# Side-chain variants of a minibinder against SriL03.10c

The starting design was a helical minibinder of 73 residues, set against a mostly helical surface of its target, SriL03.10c.

Target sequence: MVCMGQSAEFGKFLKAMRSRLSPEDIGAVPASGARRVPGLRREEVARLAGVSTDYYVRLEQGRNIHPSRTVLDSVSRALRLSTSEHAHMMDLLENCAASPRSAGQPAQGVRPALRHLLEAVGDVPALVLGRRSDVLAGNPLAFQLFTDFPALPPAERNLTRWLILDPAARELFRDWKTVAAEAAGALRLDVGRHPNDPQANHLVGELAVNSECFRQWWAGHRVASRSAGTVRLHHPAVGDLELNFETLVLPDDPDQMLRAYSARPGSPSSDALALLGSLGAEAGEQQRPAPVVDAADTPAAAGDRE

Starting design: SVAELERRFQRYMRALYAYLDGDGDPAFARYIAGIEPDEDDALLSPDEQHQKLYEQAMEKVIDAYRELKRAKQ

Predicted complex (target, then binder):
Amino acid sequence: MVCMGQSAEFGKFLKAMRSRLSPEDIGAVPASGARRVPGLRREEVARLAGVSTDYYVRLEQGRNIHPSRTVLDSVSRALRLSTSEHAHMMDLLENCAASPRSAGQPAQGVRPALRHLLEAVGDVPALVLGRRSDVLAGNPLAFQLFTDFPALPPAERNLTRWLILDPAARELFRDWKTVAAEAAGALRLDVGRHPNDPQANHLVGELAVNSECFRQWWAGHRVASRSAGTVRLHHPAVGDLELNFETLVLPDDPDQMLRAYSARPGSPSSDALALLGSLGAEAGEQQRPAPVVDAADTPAAAGDRE
Amino acid sequence: SVAELERRFQRYMRALYAYLDGDGDPAFARYIAGIEPDEDDALLSPDEQHQKLYEQAMEKVIDAYRELKRAKQ
């Protein structure tokens, strides 16, 4: 039943693609003044695809649509489909078959040893980024520098989303428009490398709805993100920072990368990172449990304690 | 249904990518997004025609995404 709607859409697609072609596109000599309808006839497409006219007519009507891959490739060539048009044709058929591929891609995992490395290099802000710049892991200093991604809902743990939509990111990055436009460009390239990523499409939709700047950057065909470079920050707790970053690709999972941020040794930015780390450690230490041995009642009530 | 809205949103996104990243036929992009041609498009430069079609396709994506979000709530 659900397939009947998709079968009709498949047939409409074939008809639309057939209707845009002319006999000259296939090397045929047009009959003198005889062509009354634009596009190729059904029998012409069938001949080019190596199928009977009756079979092709049934395809356009959405009936018995279980064509082999060989037939689909032949029809695609007969209709001169581009790569993206062919992909759309295949998507129409997969949706009709209720393909489990639309159930999503596997969850992105971070190896335990890489998580231990992030903890061990706690003085260097570092993030592990996945597809579409999902934040898969990071050390506490990175979360203090940017935002506490683990505290966000899982669907919001995305560097590009935070950068473009969160006002705190706009305040943090002194060159925000440049950095945000580069992130939009990187997302566009990631979508091209992963054309069947429904989560990327949801991210793009959310960014487009909520950011006019994103809509403009997406249209502009911006050059891709940088794997290394410099970021200039105005941090609310520690002031100005200029940090270099490097990106390391993981050989066993090329969709994962480690991005680390560093200050020049001995610079004011190095001091600011150290201060930021100290502020985070002090916040954790200020939580003290109530003493169990509160039997020394009277002096504590006098408030002579420091 | 939510499943139908999800499929429509994903279809509009693929149309947008096909138009932007390839030598996609503007007629194909309009077909996918359900955008009718405008006779006045012939008065626009090629860059203006591209920009107009991109904006129309993006509007369809935005509308499809909003409708999907409302249905999931």
């Amino acid at each position: 039943m659900v397939c009947m709607g998709q079968s009709a859409e498949f047939g409409k697609f074939l008809k639309a693609m057939r209707s845009r072609l002319s006999p000259e596109d296939i090397g045929a000599v047009p009959a003198s003044g005889a062509r009354r309808v634009p596009g190729l006839r059904r029998e012409e497409v069938a001949r080019l695809a190596g199928v009977s006219t009756d079979y092709y007519v049934r395809l356009e009507q959405g009936r018995n649509i279980h064509p082999s891959r060989t037939v689909l490739d032949s029809v695609s060539r007969a209709l001169r489909l581009s790569t993206s048009e062919h992909a759309h044709m295949m998507d129409l058929l997969e949706n009709c078959a209720a393909s489990p591929r639309s159930a999503g891609q596997p969850a992105q995992g971070v190896r335990p040893a890489l998580r231990h490395l992030l903890e061990a290099v706690g003085d260097v802000p570092a993030l592990v980024l996945g597809r579409r710049s999902d934040v898969l892991a990071g050390n506490p200093l990175a979360f203090q520098l940017f935002t506490d991604f683990p505290a966000l809902p899982p669907a919001e743990r995305n560097l590009t989303r935070w950068l473009i939509l969160d006002p705190a990111a706009r305040e943090l990055f002194r060159d925000w428009k440049t950095v945000a436009a580069e992130a939009a460009g990187a997302l566009r390239l990631d979508v091209g490398r992963h054309p069947n990523d429904p989560q990327a499409n949801h991210l793009v939709g959310e960014l487009a709805v909520n950011s006019e700047c994103f809509r403009q950057w997406w249209a502009g065909h911006r050059v891709a993100s940088r794997s290394a470079g410099t970021v200039r920050l105005h941090h609310p707790a520690v002031g100005d920072l200029e940090l270099n970053f490097e990106t390391l690709v993981l050989p066993d999972d090329p969709d994962q990368m480690l991005r680390a941020y560093s200050a020049r040794p001995g610079s004011p930015s190095s001091d600011a990172l150290a201060l930021l780390g100290s502020l985070g450690a002090e916040a954790g230490e200020q939580q003290r449990p109530a003493p169990v041995v509160d039997a020394a009642d009277t002096p504590a009530a006098a408030g002579d304690r420091e | 249904s939510v499943a139908e809205l999800e499929r429509r949103f994903q279809r509009y996104m693929r149309a947008l990518y096909a138009y932007l990243d390839g030598d996609g036929d503007p007629a194909f992009a309009r077909y996918i997004a359900g955008i009718e041609p405008d006779e006045d498009d012939a008065l626009l430069s090629p860059d203006e025609q591209h920009q107009k079609l991109y904006e129309q396709a993006m509007e369809k994506v935005i509308d499809a995404y909003r409708e999907l979000k409302r249905a999931k709530q």

All structures and effects on binding described here were computed by a prediction model, and none was measured at the bench.

The binder spanned two patches. Its helices 1 and 4 lay mainly against the target stretch from Arg188 to Ala219. Its helix 2 and the preceding loop met a second patch, around target Phe13, Arg20, Glu85 and His88. Each variant was made from the best design up to that point, called the parent, and compared with it.

## F9W

Binder Phe9, in helix 1, rested against target Asn201, His202 and Gly205. Replacing it with tryptophan was expected to hurt badly, so the parent stayed. The new ring touched only Asn201. Glycine leaves a shallow space on a helix surface, which probably suited a phenyl ring better than the larger indole.

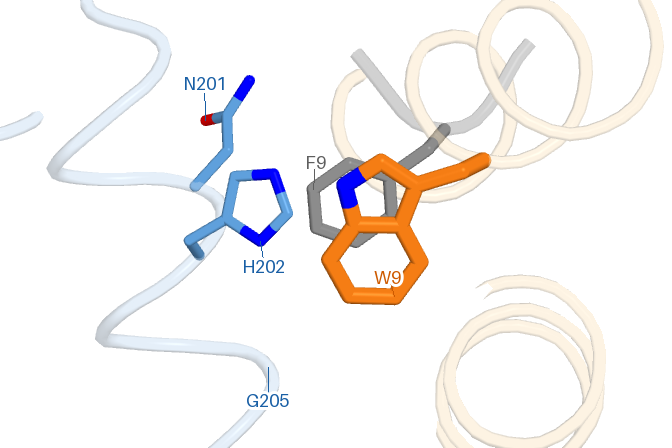
F9W is shown beside target Asn201, His202 and Gly205, with the old side chain gray, the new one orange and the target residues blue. These views use one predicted model apiece and draw its polar contacts as dashes; the discussion ignores those that don't recur across predictions.

## M13Y/L20F

In helix 1, binder Met13 touched target Asn201 and Val204. Binder Leu20 met target Arg188 and Trp218, and its backbone hydrogen-bonded to the arginine. Together the mutations were expected to hurt greatly, and both were dropped.

Tyr13 added target Val191 and a hydrogen bond to Asn201, while Phe20 kept only Trp218. Binder Tyr17, between the two, lost its own hold on Asn201, suggesting that the added rings crowded this helix face.

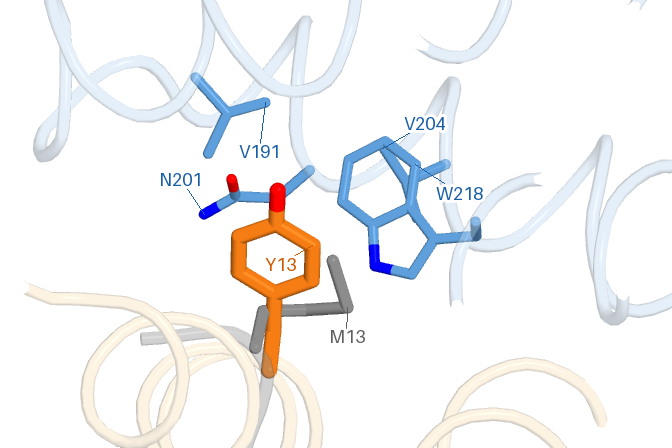
M13Y is shown with target Val191, Asn201, Val204 and Trp218.

## D25E/Y65I

Binder Asp25, in the loop, formed a salt bridge with target Arg20 and sat near the like charge of target Glu85. Binder Tyr65, in helix 4, covered target His202, Gly205, Glu206 and Val209. This variant was expected to hurt and was set aside.

Glu25 touched Arg20 without the salt bridge, and Ile65 only grazed the surface the ring had covered. Either loss could have contributed.

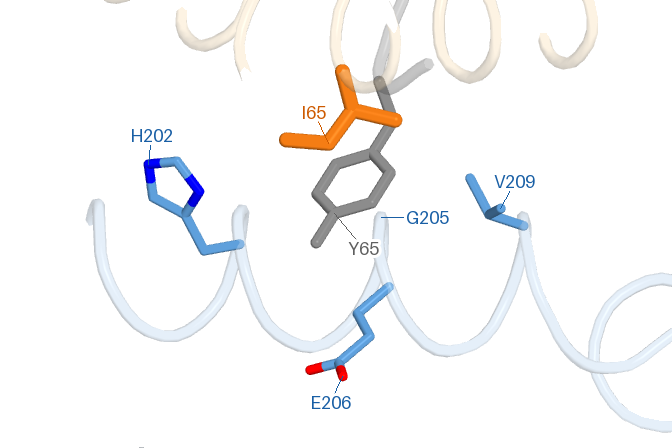
Y65I is shown with target His202, Gly205, Glu206 and Val209.

## M13V/G24A

Binder Met13 lay against target Asn201 and Val204, whereas Gly24, in the binder's loop, had no lasting contact. The pair was expected to help, and this variant became the parent.

Val13 kept only Asn201, and Ala24 reached target Glu85. Binder Gln10 and Asp23 gained hydrogen bonds to the target backbone at Pro198 and Ser84, respectively. The smaller valine may have let helix 1 settle, and alanine may have steadied the loop, but their contributions could not be separated.

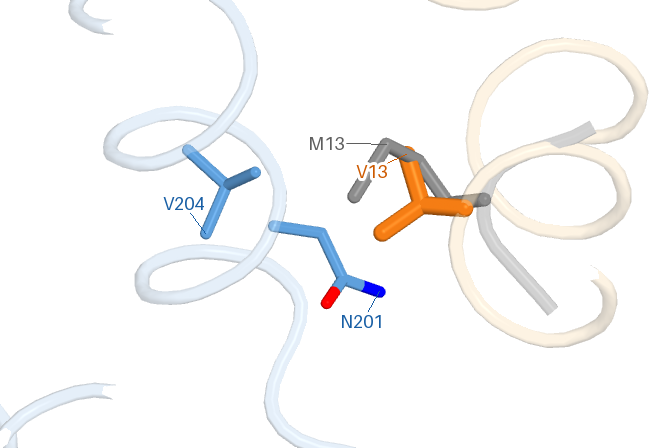
M13V is shown with target Asn201 and Val204.

## I32V

In helix 2, binder Ile32 leaned on target His88. Trimming it by one methyl group was expected to help, and I32V was carried forward with M13V/G24A.

Val32 still touched His88. Binder Arg11 gained salt bridges to target Glu9 and Asp91, although binder Asp21 lost one to target Arg188. The shorter side chain perhaps made room for a better polar arrangement around the histidine.

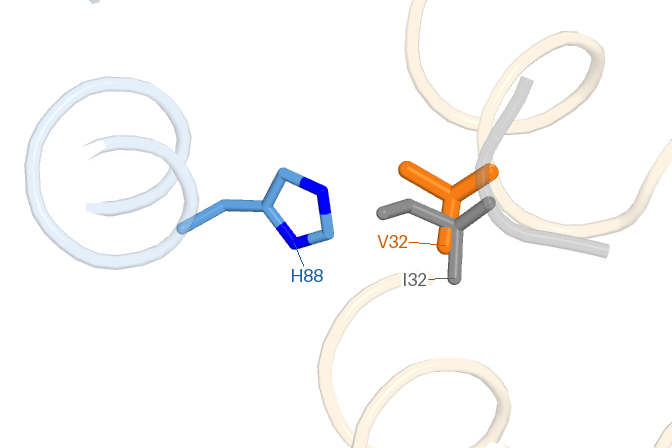
I32V is shown with target His88.

## L16Y

Binder Leu16, in helix 1, only brushed target Trp218. Tyrosine here was expected to hurt severely and was not kept. It made fuller contact with Trp218, but binder Arg11 lost both salt bridges. Extra bulk at one patch may have shifted the binder at the other.

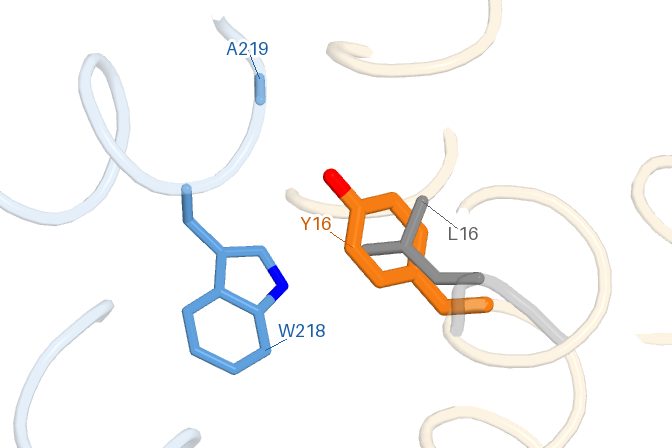
L16Y is shown with target Trp218 and Ala219.

## M58Y

Binder Met58, in helix 4, nestled among target Ala208, Arg215 and Trp218. The mutation was expected to hurt a great deal, leaving the parent in place. Tyr58 kept the first two contacts, but both it and binder Tyr54 lost Trp218. A rigid ring probably could not follow the surface as flexible methionine had.

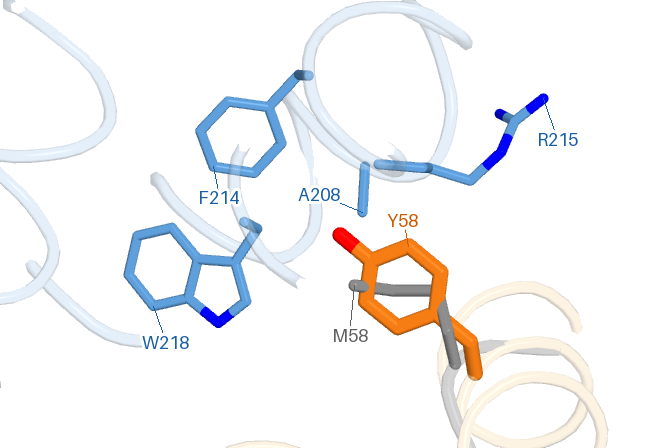
M58Y is shown with target Ala208, Phe214, Arg215 and Trp218.

## V13M/A24G

Binder Val13 touched target Asn201, and binder Ala24 touched target Glu85. Restoring the starting residues, now alongside Val32, was expected to hurt strongly, so valine and alanine stayed.

Met13 regained target Val204, but Gly24 lost Glu85, and binder Gln10, Arg11 and Asp23 each lost a polar contact. This supported the idea that the pair acted partly by positioning its neighbours.

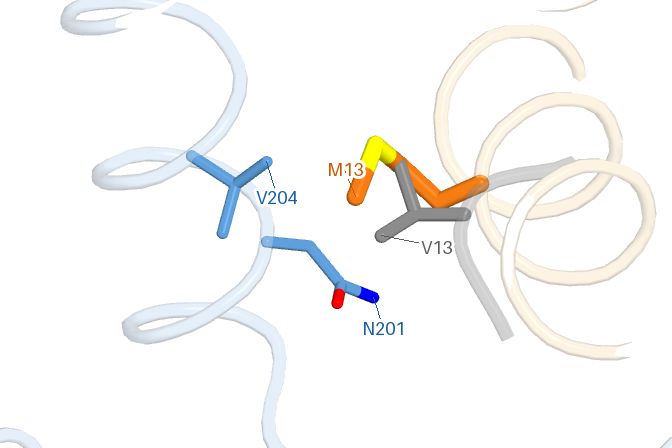
V13M is shown with target Asn201 and Val204.

## D25S

Binder Asp25 paired with target Arg20, while its backbone hydrogen-bonded to the similarly charged target Glu85. Serine was expected to make little difference, and the parent was retained. Ser25 gave up the salt bridge but added a side-chain hydrogen bond to Glu85. That bond and the relief of repulsion plausibly offset the loss.

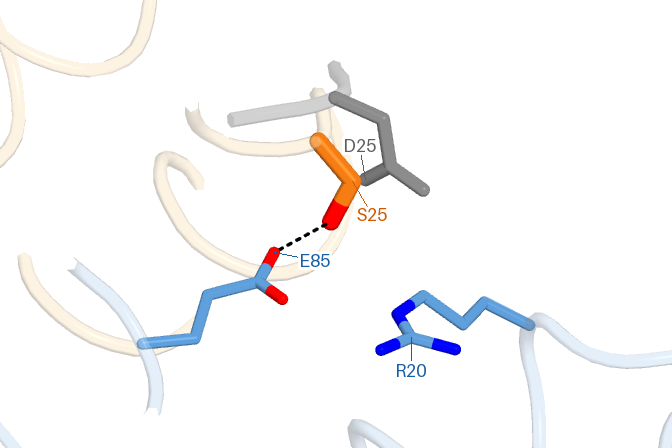
D25S is shown with target Arg20 and Glu85.

## D23L

In the loop, binder Asp23 made a web of hydrogen bonds with target Ser82 and Ser84. Leucine was expected to hurt badly and was discarded. It found no stable contact, and binder Asp25 lost its backbone bond to target Glu85. The carboxylate probably anchored the loop in a way no hydrocarbon side chain could.

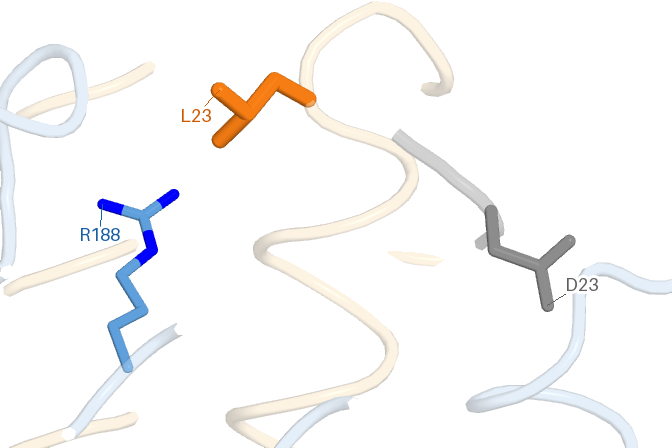
D23L is shown with target Arg188, with the old binder laid onto the new pose.

## V32L

Binder Val32 sat against target His88. The change to leucine was expected to hurt sharply, so valine remained. Leu32 still reached the histidine, but binder Arg11 lost contact with both His88 and target Asp91. Since isoleucine had also ranked below valine, space here was probably limited.

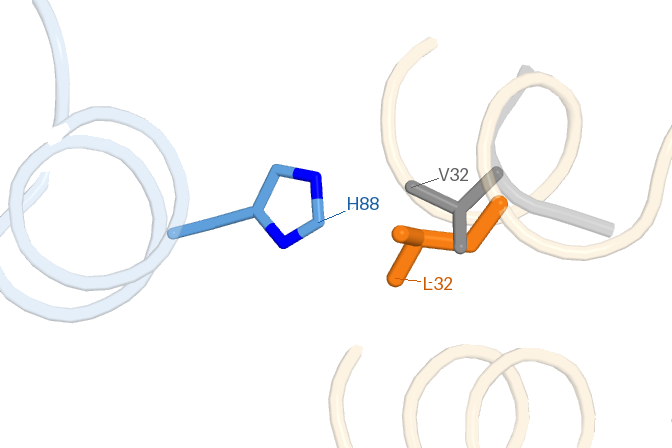
V32L is shown with target His88.

## Y31F

Binder Tyr31, in helix 2, lay across target Lys12, Phe13 and Ala16 and hydrogen-bonded to the Phe13 backbone. Removing its hydroxyl was expected to leave binding about the same, and the parent stood. Phe31 lost the hydrogen bond but covered the same residues, suggesting that the ring did most of the work.

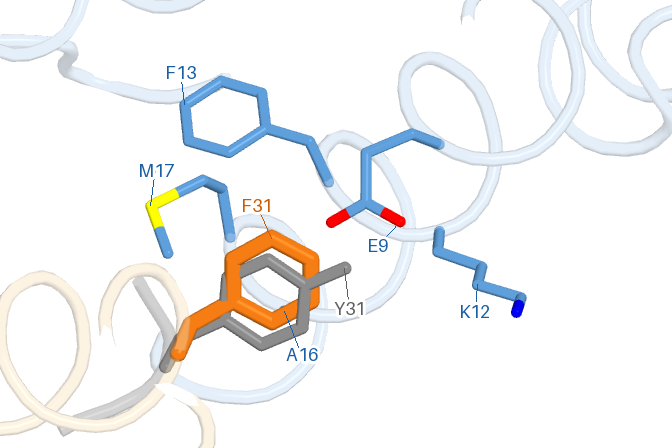
Y31F is shown with target Glu9, Lys12, Phe13, Ala16 and Met17.

## Y65M

Binder Tyr65 spanned target His202, Gly205, Glu206 and Val209. Methionine was expected to hurt and was not adopted. It held three of these contacts but lost His202. Like isoleucine earlier, it seemed unable to match the coverage of a broad, flat ring.

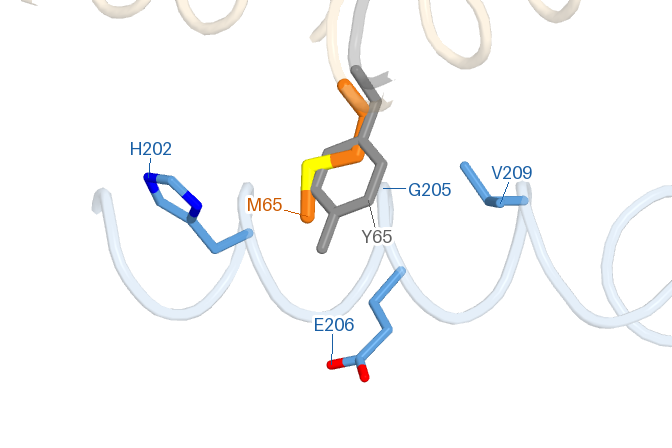
Y65M is shown with target His202, Gly205, Glu206 and Val209.

## E4P/E6Y

Near the start of helix 1, binder Glu4 had no persistent target contact, while binder Glu6 hydrogen-bonded to target His202. The combination was expected to hurt greatly and was rejected.

Pro4 made no contact either, and Tyr6 left His202 for target Pro198, whose backbone lost its bond to binder Gln10. The missing hydrogen bonds, distortion of the helix by proline, or both could have been responsible.

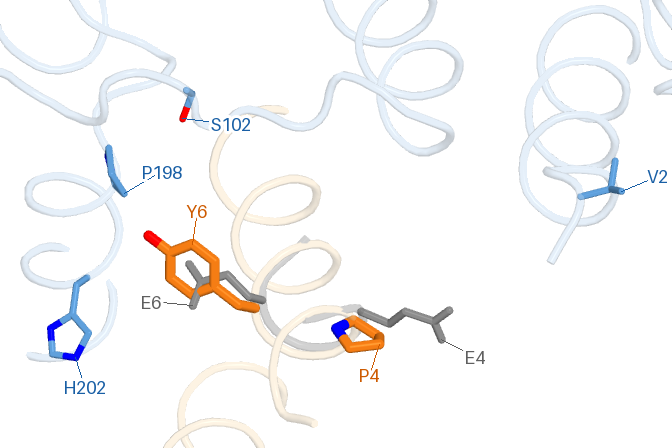
E4P/E6Y is shown with target Val2, Ser102, Pro198 and His202.

## L20F/Q51I

In this parent, binder Leu20 only skimmed target Arg188, Trp218 and Ala219, and binder Gln51, in helix 4, just reached Ala219. The variant was expected to hurt severely, and neither mutation was kept.

Phe20 pressed against all three residues, while Ile51 lost contact. Binder Asp23 lost part of its hold on the target serines, and binder Arg11 its bridge to target Asp91. The ring may have displaced the nearby loop, though L20F was never tested alone.

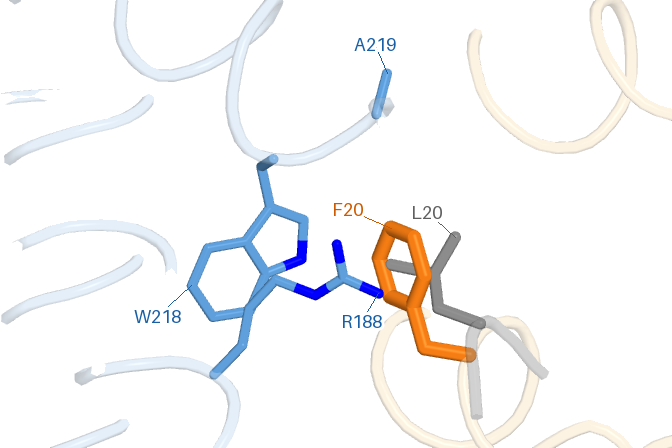
L20F is shown with target Arg188, Trp218 and Ala219.

## The final design

The highest-ranked design carried M13V/G24A/I32V. Relative to the start, these mutations together were expected to help greatly, and the interface was predicted with confidence.

Final sequence: SVAELERRFQRYVRALYAYLDGDADPAFARYVAGIEPDEDDALLSPDEQHQKLYEQAMEKVIDAYRELKRAKQ

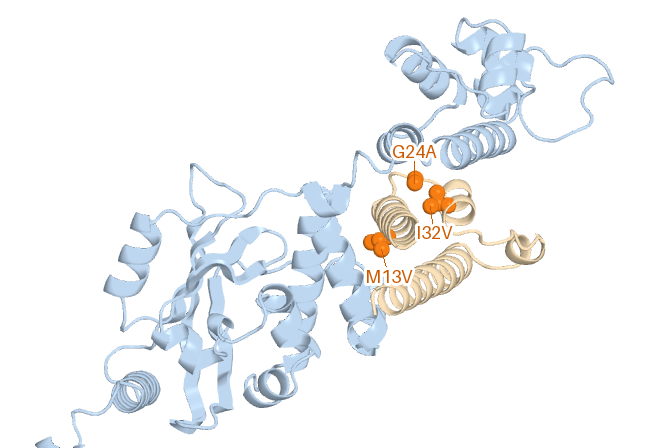
The whole final complex is shown with the target pale blue, the binder pale orange and the side chains that differ from the start as orange spheres.

## What this target wants from a binder

Along the target helix bearing His202 and Gly205, the predictions favored flat rings of the right size, binder Phe9 and Tyr65, with flexible Met58 near target Trp218. Binder Glu6, Gln10 and Tyr54 supplied hydrogen bonds around this patch.

At the second patch, they favored a small valine at binder position 32 against target His88, and a hydrogen-bonding Asp23 facing target Ser82 and Ser84. Binder Arg11 and Arg14 paired with target Asp91, while binder Phe28 and an aromatic ring at position 31 covered target Phe13. Binder Val13 and Ala24 were favored as a pair, whereas the hydroxyl of Tyr31 and the charge of Asp25 appeared dispensable.

The predictions argued against a hydrophobic replacement for binder Asp23, against losing the ring at position 65, and against larger side chains at 9, 16, 32 and 58. Added rings at 6, 13 and 20 and proline at 4 also fared poorly, though only in combinations. Several bulky substitutions gained contact locally while the binder lost polar contacts elsewhere.